# Shaping a helical minibinder against ArsD

The target was ArsD, the arsenical resistance operon trans-acting repressor from Eubacterium, or possibly one domain of it.

Target sequence: MGMAEINIYETTLNHNGEQGIIDFNVLLKAFQNAGITINVFNIWDNPSLMTEVRPVEQVLLQEGVEAMPITVVGGEIWKKGAYPDYSELMMWSAKTE

Starting binder, 63 residues: MSEKERRELRATVMQMLVGTEDLMIIIEDLWKDEEYAENEDLKEIYSILEKLEAALKGFFANN

Here is the predicted structure of the unmutated complex.
Amino acid sequence: MGMAEINIYETTLNHNGEQGIIDFNVLLKAFQNAGITINVFNIWDNPSLMTEVRPVEQVLLQEGVEAMPITVVGGEIWKKGAYPDYSELMMWSAKTE
Amino acid sequence: MSEKERRELRATVMQMLVGTEDLMIIIEDLWKDEEYAENEDLKEIYSILEKLEAALKGFFANN
């Protein structure tokens, strides 16, 4: 459970709709309450992480902010442009067990 | 410049780049309304943001 991390990199502006953010926050709480490590990093709070995680920096430079949110699992990008859904979080959490 | 200062500068410039692109998206959303779609001031502001975006990307090419 603590060997792999699900890290989500986001900006403050919502490019994917207000409902998408609300739905993800519900999932986030549920998975965190179940003991799954999911970190959400906003560029305005954690700017160094956006340039220290090279794949994230490269995506932002090449694709721009529309690529956010960016989901990194085990150091690799697994999703861009939308928050993970329930099935994705379940799949990634099961692989870390 | 130290490694720590270099990382902090890159992070700050990335914030500026993301912020610039967010402002461009705000204007693009405004243009969905007919009232704003032909506003010449918004067109000028968008043009300035495009130039700033290019300069900020240039920082990363050189640093």

All structures and binding changes described here came from computation, not from experiment.

The binder lay against the target mainly through its first helix. Its Arg10 formed a salt bridge with target Glu57, and its Met14 rested on Thr51, Glu57, Leu60 and Leu61. Further along, binder Gln15, Glu21 and Asp22 made hydrogen bonds, while Phe60 reached from the second helix to target Leu61. Each variant was made from the best design so far, called the reference, and compared with it. Mutations always refer to the binder.

## 1. L17P + D22E

Binder Leu17 only grazed target Leu61, while Asp22 hydrogen-bonded to Thr11 and His15 and lay against Leu13. Predicted binding was diminished, and the starting design remained the reference.

No reliable complex emerged. Proline lacks the backbone NH that a helix needs, so its placement midway along the main binding helix was the likelier cause.

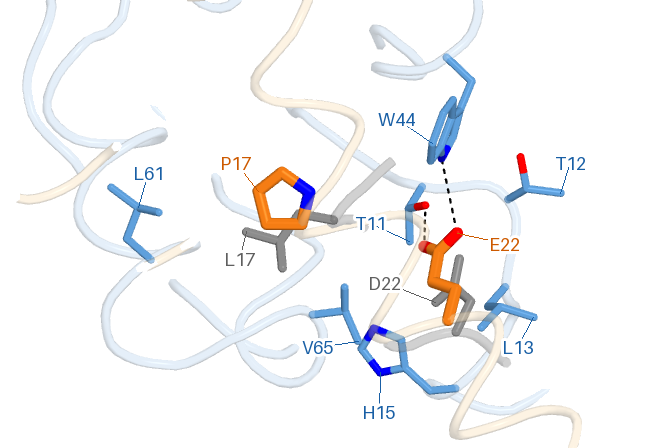
L17P and D22E near target Thr11, Leu13, His15 and Leu61, with old side chains gray, new ones orange and target residues blue. Dashes in these pictures mark polar contacts in a single prediction; some don't hold up in repeat predictions, and the text doesn't count them.

## 2. Q15M + I25W

Binder Gln15 hydrogen-bonded to the backbone of target Ile43 and touched Ile43, Trp44 and Pro47. Binder Ile25 rested on target His15. The prediction flagged a possible affinity loss, and the pair was dropped.

The binder's placement was again uncertain. A bulky tryptophan may have crowded the target's loop, but the two effects could not be separated.

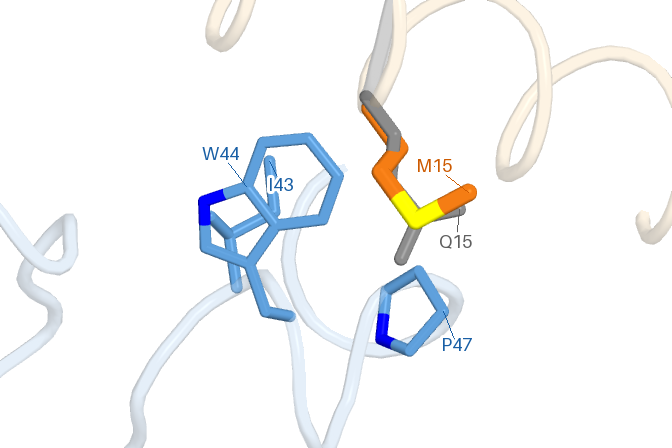
Q15M beside target Ile43, Trp44 and Pro47.

## 3. D22E

This time binder Asp22, the partner of target Thr11, Leu13 and His15, was changed alone. The variant was predicted to perform better against the target and became the reference.

Glu22 kept the hydrogen bond to Thr11, gave up the one to His15, and packed against Thr11, Leu13 and Val65. Binder Ile25 gained contact with target Glu66, while Ile26 left Leu13. The extra methylene probably let the side chain cover more surface while retaining a polar tip. This result also pointed to proline as the problem in variant 1.

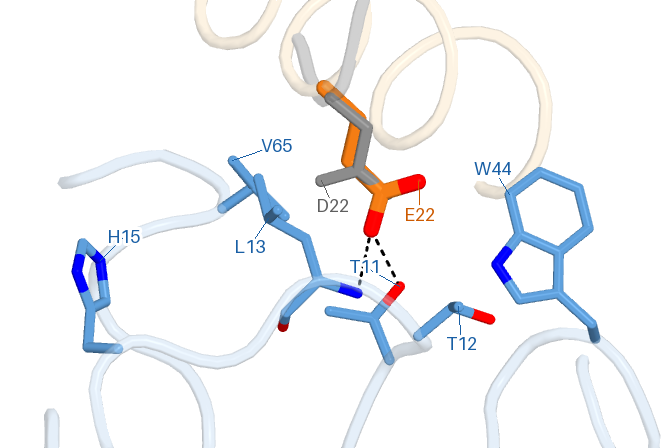
D22E among target Thr11, Leu13, His15, Trp44 and Val65.

## 4. V18E + F60S

Binder Val18 sat against target Ile43 and Met68, and Phe60 against Leu61. Judged against the reference, the modelled hold was far looser, and neither mutation was kept.

No dependable pose was found. Burying a carboxylate among nonpolar groups is costly, and serine cannot cover a leucine as a phenyl ring does. Either could explain the loss.

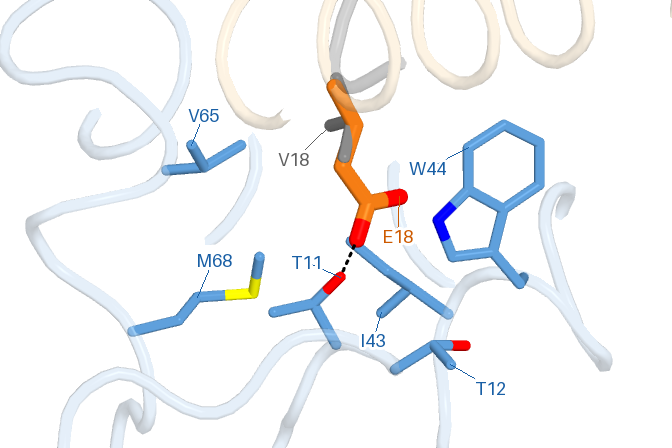
V18E with target Ile43, Trp44, Val65 and Met68.

## 5. Q15L + K57M

Binder Gln15 still made its hydrogen bond to target Ile43, and Lys57 barely reached Leu61. The predicted effect was weaker binding, so the reference stood.

Leu15 touched Ile43, Trp44 and Pro47 without the hydrogen bond, and Met57 settled on Leu61. Binder Met14 gained target Met50, and Arg10 was no longer near the like-charged Arg54. These changes did not clearly explain the result, though branched leucine may have fitted too poorly to repay the lost bond.

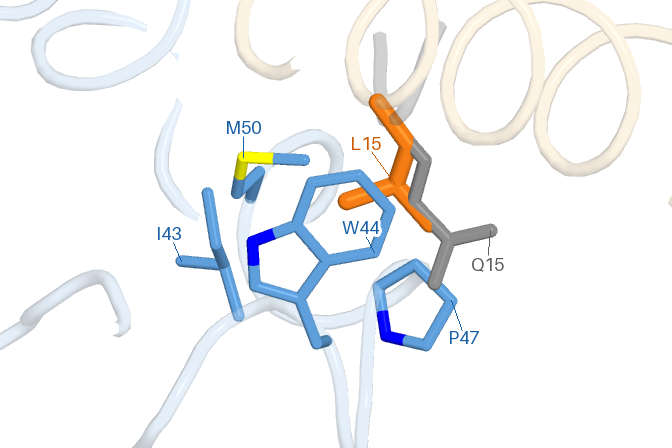
Q15L near target Ile43, Trp44, Pro47 and Met50.

## 6. A11K + Q15M

Binder Ala11 lay on target Pro47 and Ser48, one turn from Gln15 and its contacts with Ile43, Trp44 and Pro47. The computed takeaway was that binding improved, and both mutations joined Glu22 in the reference.

Lys11 kept alanine's partners. Met15 gave up Ile43 and packed on Trp44, Pro47 and Met50. Binder Met14 also reached Met50 while losing its contact with Glu57, and Val18 exchanged Ile43 for Trp44 and Met50. Binder Arg10 was no longer close to Arg54.

Flexible methionine plausibly helped to form a nonpolar cluster around Met50, although lysine's share was not isolated. Since Met15 was tolerated here, Trp25 became the main suspect in variant 2.

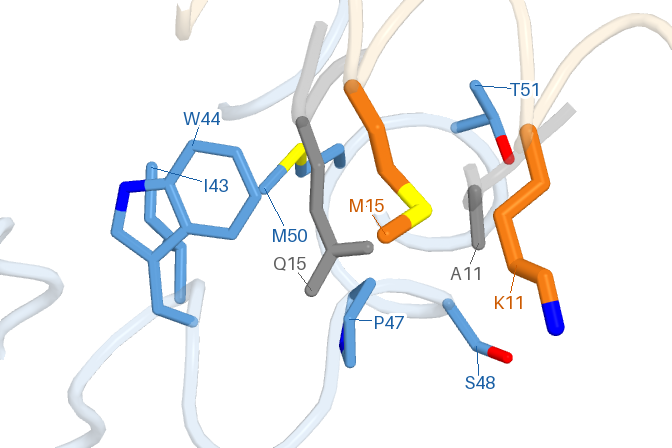
A11K and Q15M with target Trp44, Pro47, Ser48 and Met50.

## 7. K51Q + A55P

Binder Lys51 and Ala55, both in the second helix, had no lasting contact with the target. Predicted binding was enhanced, and both mutations were carried forward.

Neither new residue engaged the target, so contacts did not explain the gain. Proline might have altered the helix's shape, or losing a charge might have mattered, but neither was tested alone.

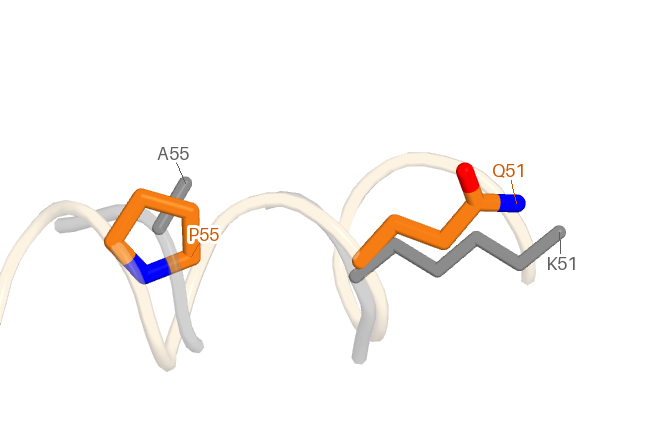
K51Q and A55P, with no target residue close enough to draw.

## 8. A61R

Binder Ala61, near the end of the second helix, made no steady target contact. The prediction flagged little or no change in affinity, and alanine stayed.

Arg61 found no partner either. Its charge presumably remained in solvent, where it could contribute little.

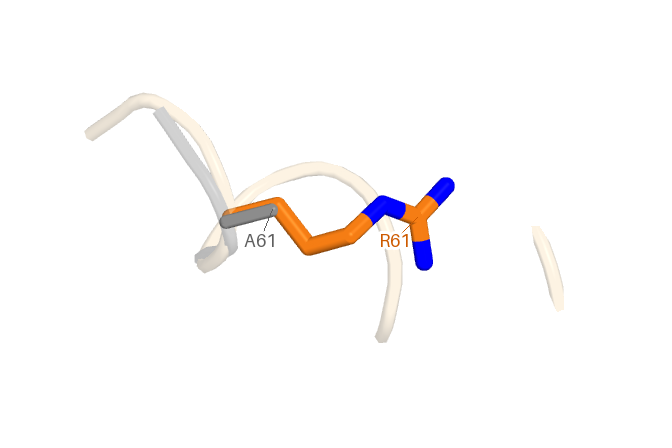
A61R, with no target residue near enough to be shown.

## 9. R7K + E50Q

Binder Arg7 brushed target Glu52, while Glu50 had no regular partner on the target. The variant was predicted to perform on par with the reference and was not adopted.

Lys7 made the same marginal contact, and Gln50 stayed clear of the target. Both positions seemed too peripheral for conservative changes to matter.

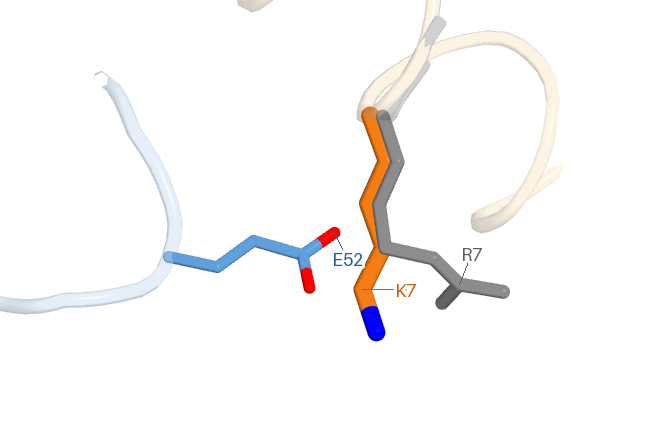
R7K near target Glu52.

## 10. E22Q + I25T

In the current reference, binder Glu22 hydrogen-bonded to target Trp44 and packed on Leu13, Trp44 and Val65. Binder Ile25 leaned on Glu66. The modelled hold was looser, and the pair was set aside.

Gln22 hydrogen-bonded to Thr11 and Trp44 and still touched Leu13 and Val65, but Thr25 lost steady contact with the target. The smaller side chain at 25 or the missing charge at 22 may have been responsible. An added hydrogen bond did not guarantee a better design.

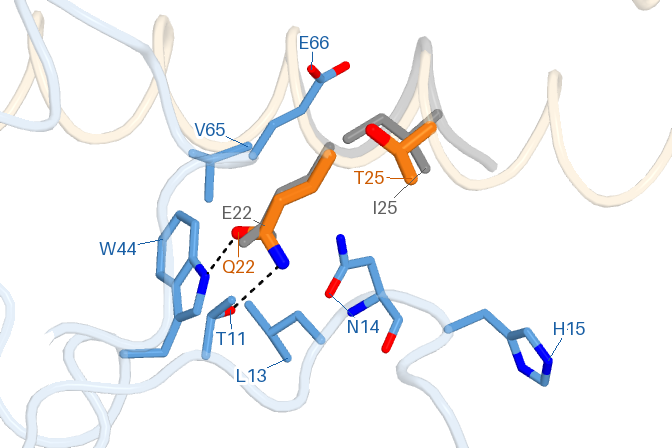
E22Q and I25T with target Thr11, Leu13, Trp44, Val65 and Glu66.

## 11. R7K

Binder Arg7, in faint contact with target Glu52, was now changed by itself. Binding was predicted to be neither stronger nor weaker, so arginine remained.

Lysine kept both the charge and the glancing contact. Together with variant 9, this suggested that E50Q had also done little.

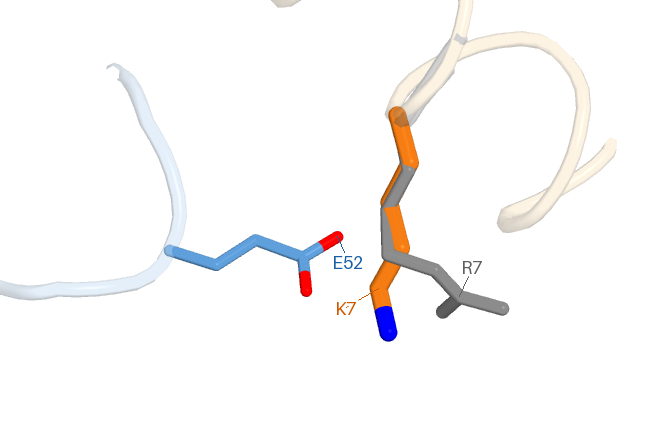
The single mutation R7K beside target Glu52.

## 12. G19A + A54M

Binder Gly19 just reached target Trp44, and Ala54 lay outside the interface. The computed takeaway was that binding held steady, leaving the reference unchanged.

Ala19 packed on Trp44, while Met54 found no target partner. Alanine generally suits helices better than glycine, but the added methyl group was apparently too small a benefit to register.

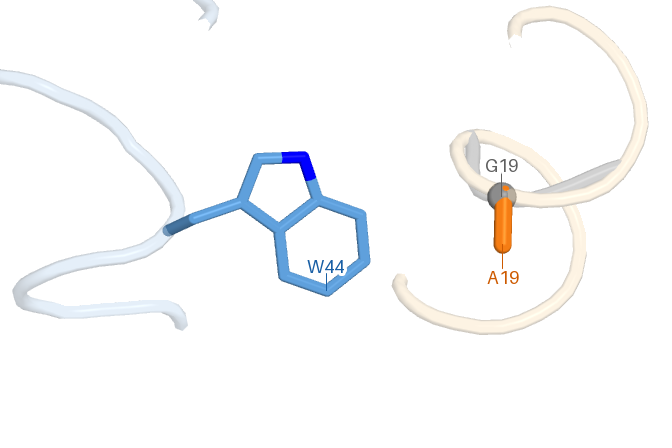
G19A next to target Trp44.

## 13. K11Q + E21Y

Binder Lys11 rested on target Pro47 and Ser48, and Glu21 hydrogen-bonded to the backbone of Val65. Predicted binding was diminished, and both mutations were discarded.

Gln11 kept lysine's partners. Tyr21 lay on Gly64 and Val65 without the hydrogen bond, while binder Lys57 gained one to the backbone of target Leu61. A carboxylate may suit the Val65 backbone better than an aromatic ring does, though the change at 11 could also have contributed.

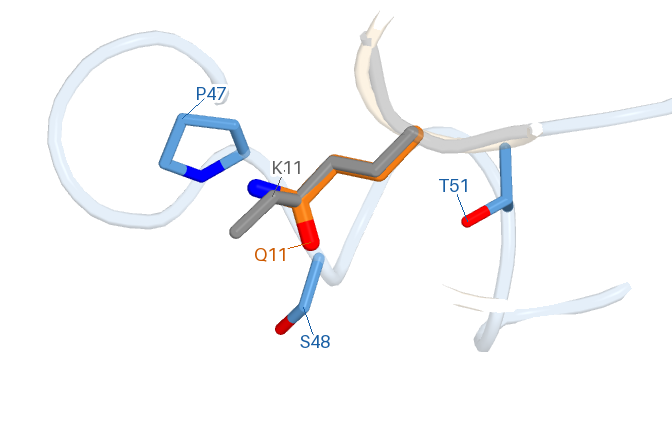
K11Q with target Pro47, Ser48 and Thr51.

## 14. E22W + F60H

Binder Glu22 sat among target Leu13, Trp44 and Val65, hydrogen-bonded to Trp44, and Phe60 covered Leu61. The prediction flagged a large affinity loss, and the reference was retained.

The complex could not be modelled with confidence. Tryptophan may have been too large for glutamate's space, and histidine is a more polar partner for leucine. Both variants that replaced Phe60 fared far worse, but each also altered a central residue of the first helix.

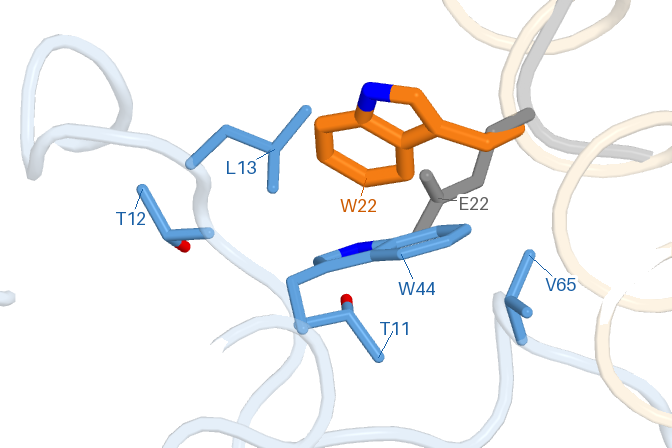
E22W among target Thr11, Leu13, Trp44 and Val65.

## 15. G19A

Binder Gly19, at the edge of target Trp44, was next changed alone. The variant was predicted to perform about as well as the reference, and glycine stayed.

Ala19 again packed on Trp44, while binder Val18 lost its contact with target Val65. The small gain and loss may have offset each other.

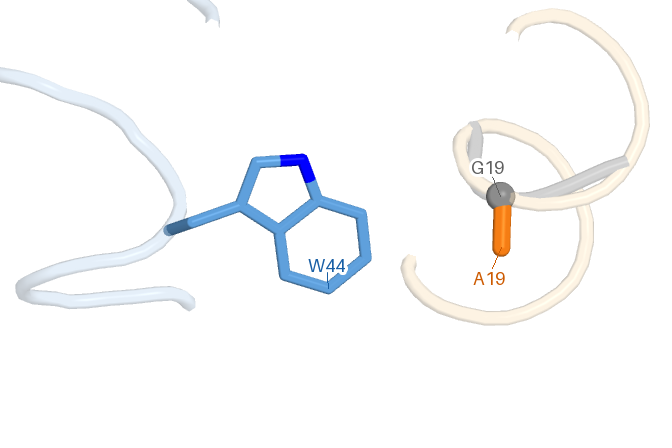
The single mutation G19A beside target Trp44.

## 16. K11R + M14I

Binder Lys11 touched target Pro47 and Ser48, and Met14 spanned Met50, Thr51, Glu57, Leu60 and Leu61. The modelled hold was far looser, and neither mutation was adopted.

Arg11 traded Ser48 for Thr51, and Ile14 retained only Met50 and Leu61. Binder Met15 and Val18 both gained Ile43 but lost Met50 and Leu60, respectively. Shorter, β-branched isoleucine probably could not fill the space that methionine had reached, although arginine's effect was not isolated.

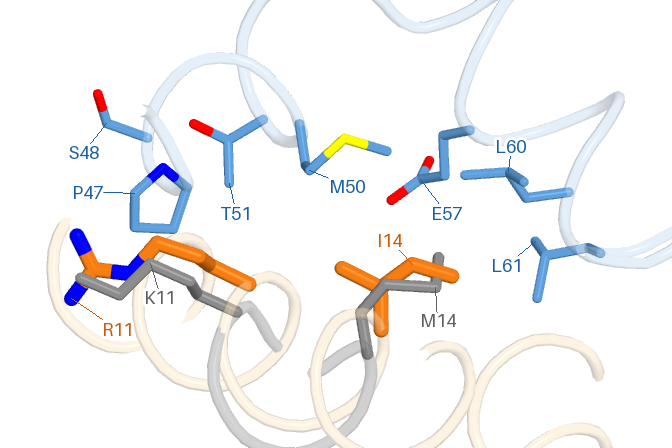
K11R and M14I with target Pro47, Met50, Thr51, Glu57, Leu60 and Leu61.

## The final design

The best design was variant 7, carrying A11K + Q15M + D22E + K51Q + A55P. It was predicted to bind far better than the starting design, with a confidently modelled interface.

Final binder: MSEKERRELRKTVMMMLVGTEELMIIIEDLWKDEEYAENEDLKEIYSILEQLEAPLKGFFANN

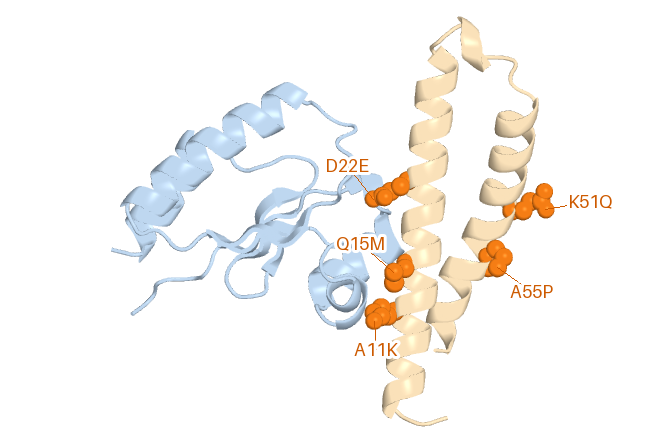
The final complex, with the target pale blue, the binder pale orange and side chains that differ from the start as orange spheres.

## What this target wants

The predictions favor a helix with a nonpolar center: long, unbranched methionines at binder positions 14 and 15 and a compact valine at 18. Together these covered target Trp44, Pro47, Met50, Leu60 and Val65, while Met14 and the second helix's Phe60 shared Leu61.

Around that center, the favored design had Arg10 paired with target Glu57, Lys11 over Pro47 and Ser48, Glu21 bonded to the Val65 backbone, and Ile25 against Glu66. Glutamate in place of aspartate at 22 was the only gain traced to a single mutation. Gln51 and Pro55 helped as a pair for reasons the contacts did not reveal, whereas the changes tried at 7, 19, 50, 54 and 61 mattered little.

The predictions argue against proline in the middle of the first helix, branched side chains at 14 or 15, charge at 18, bulky aromatics at 21, 22 or 25, and polar replacements for Ile25 or Phe60. Each of these cautions was inferred from a double mutant, so none was established for that position alone.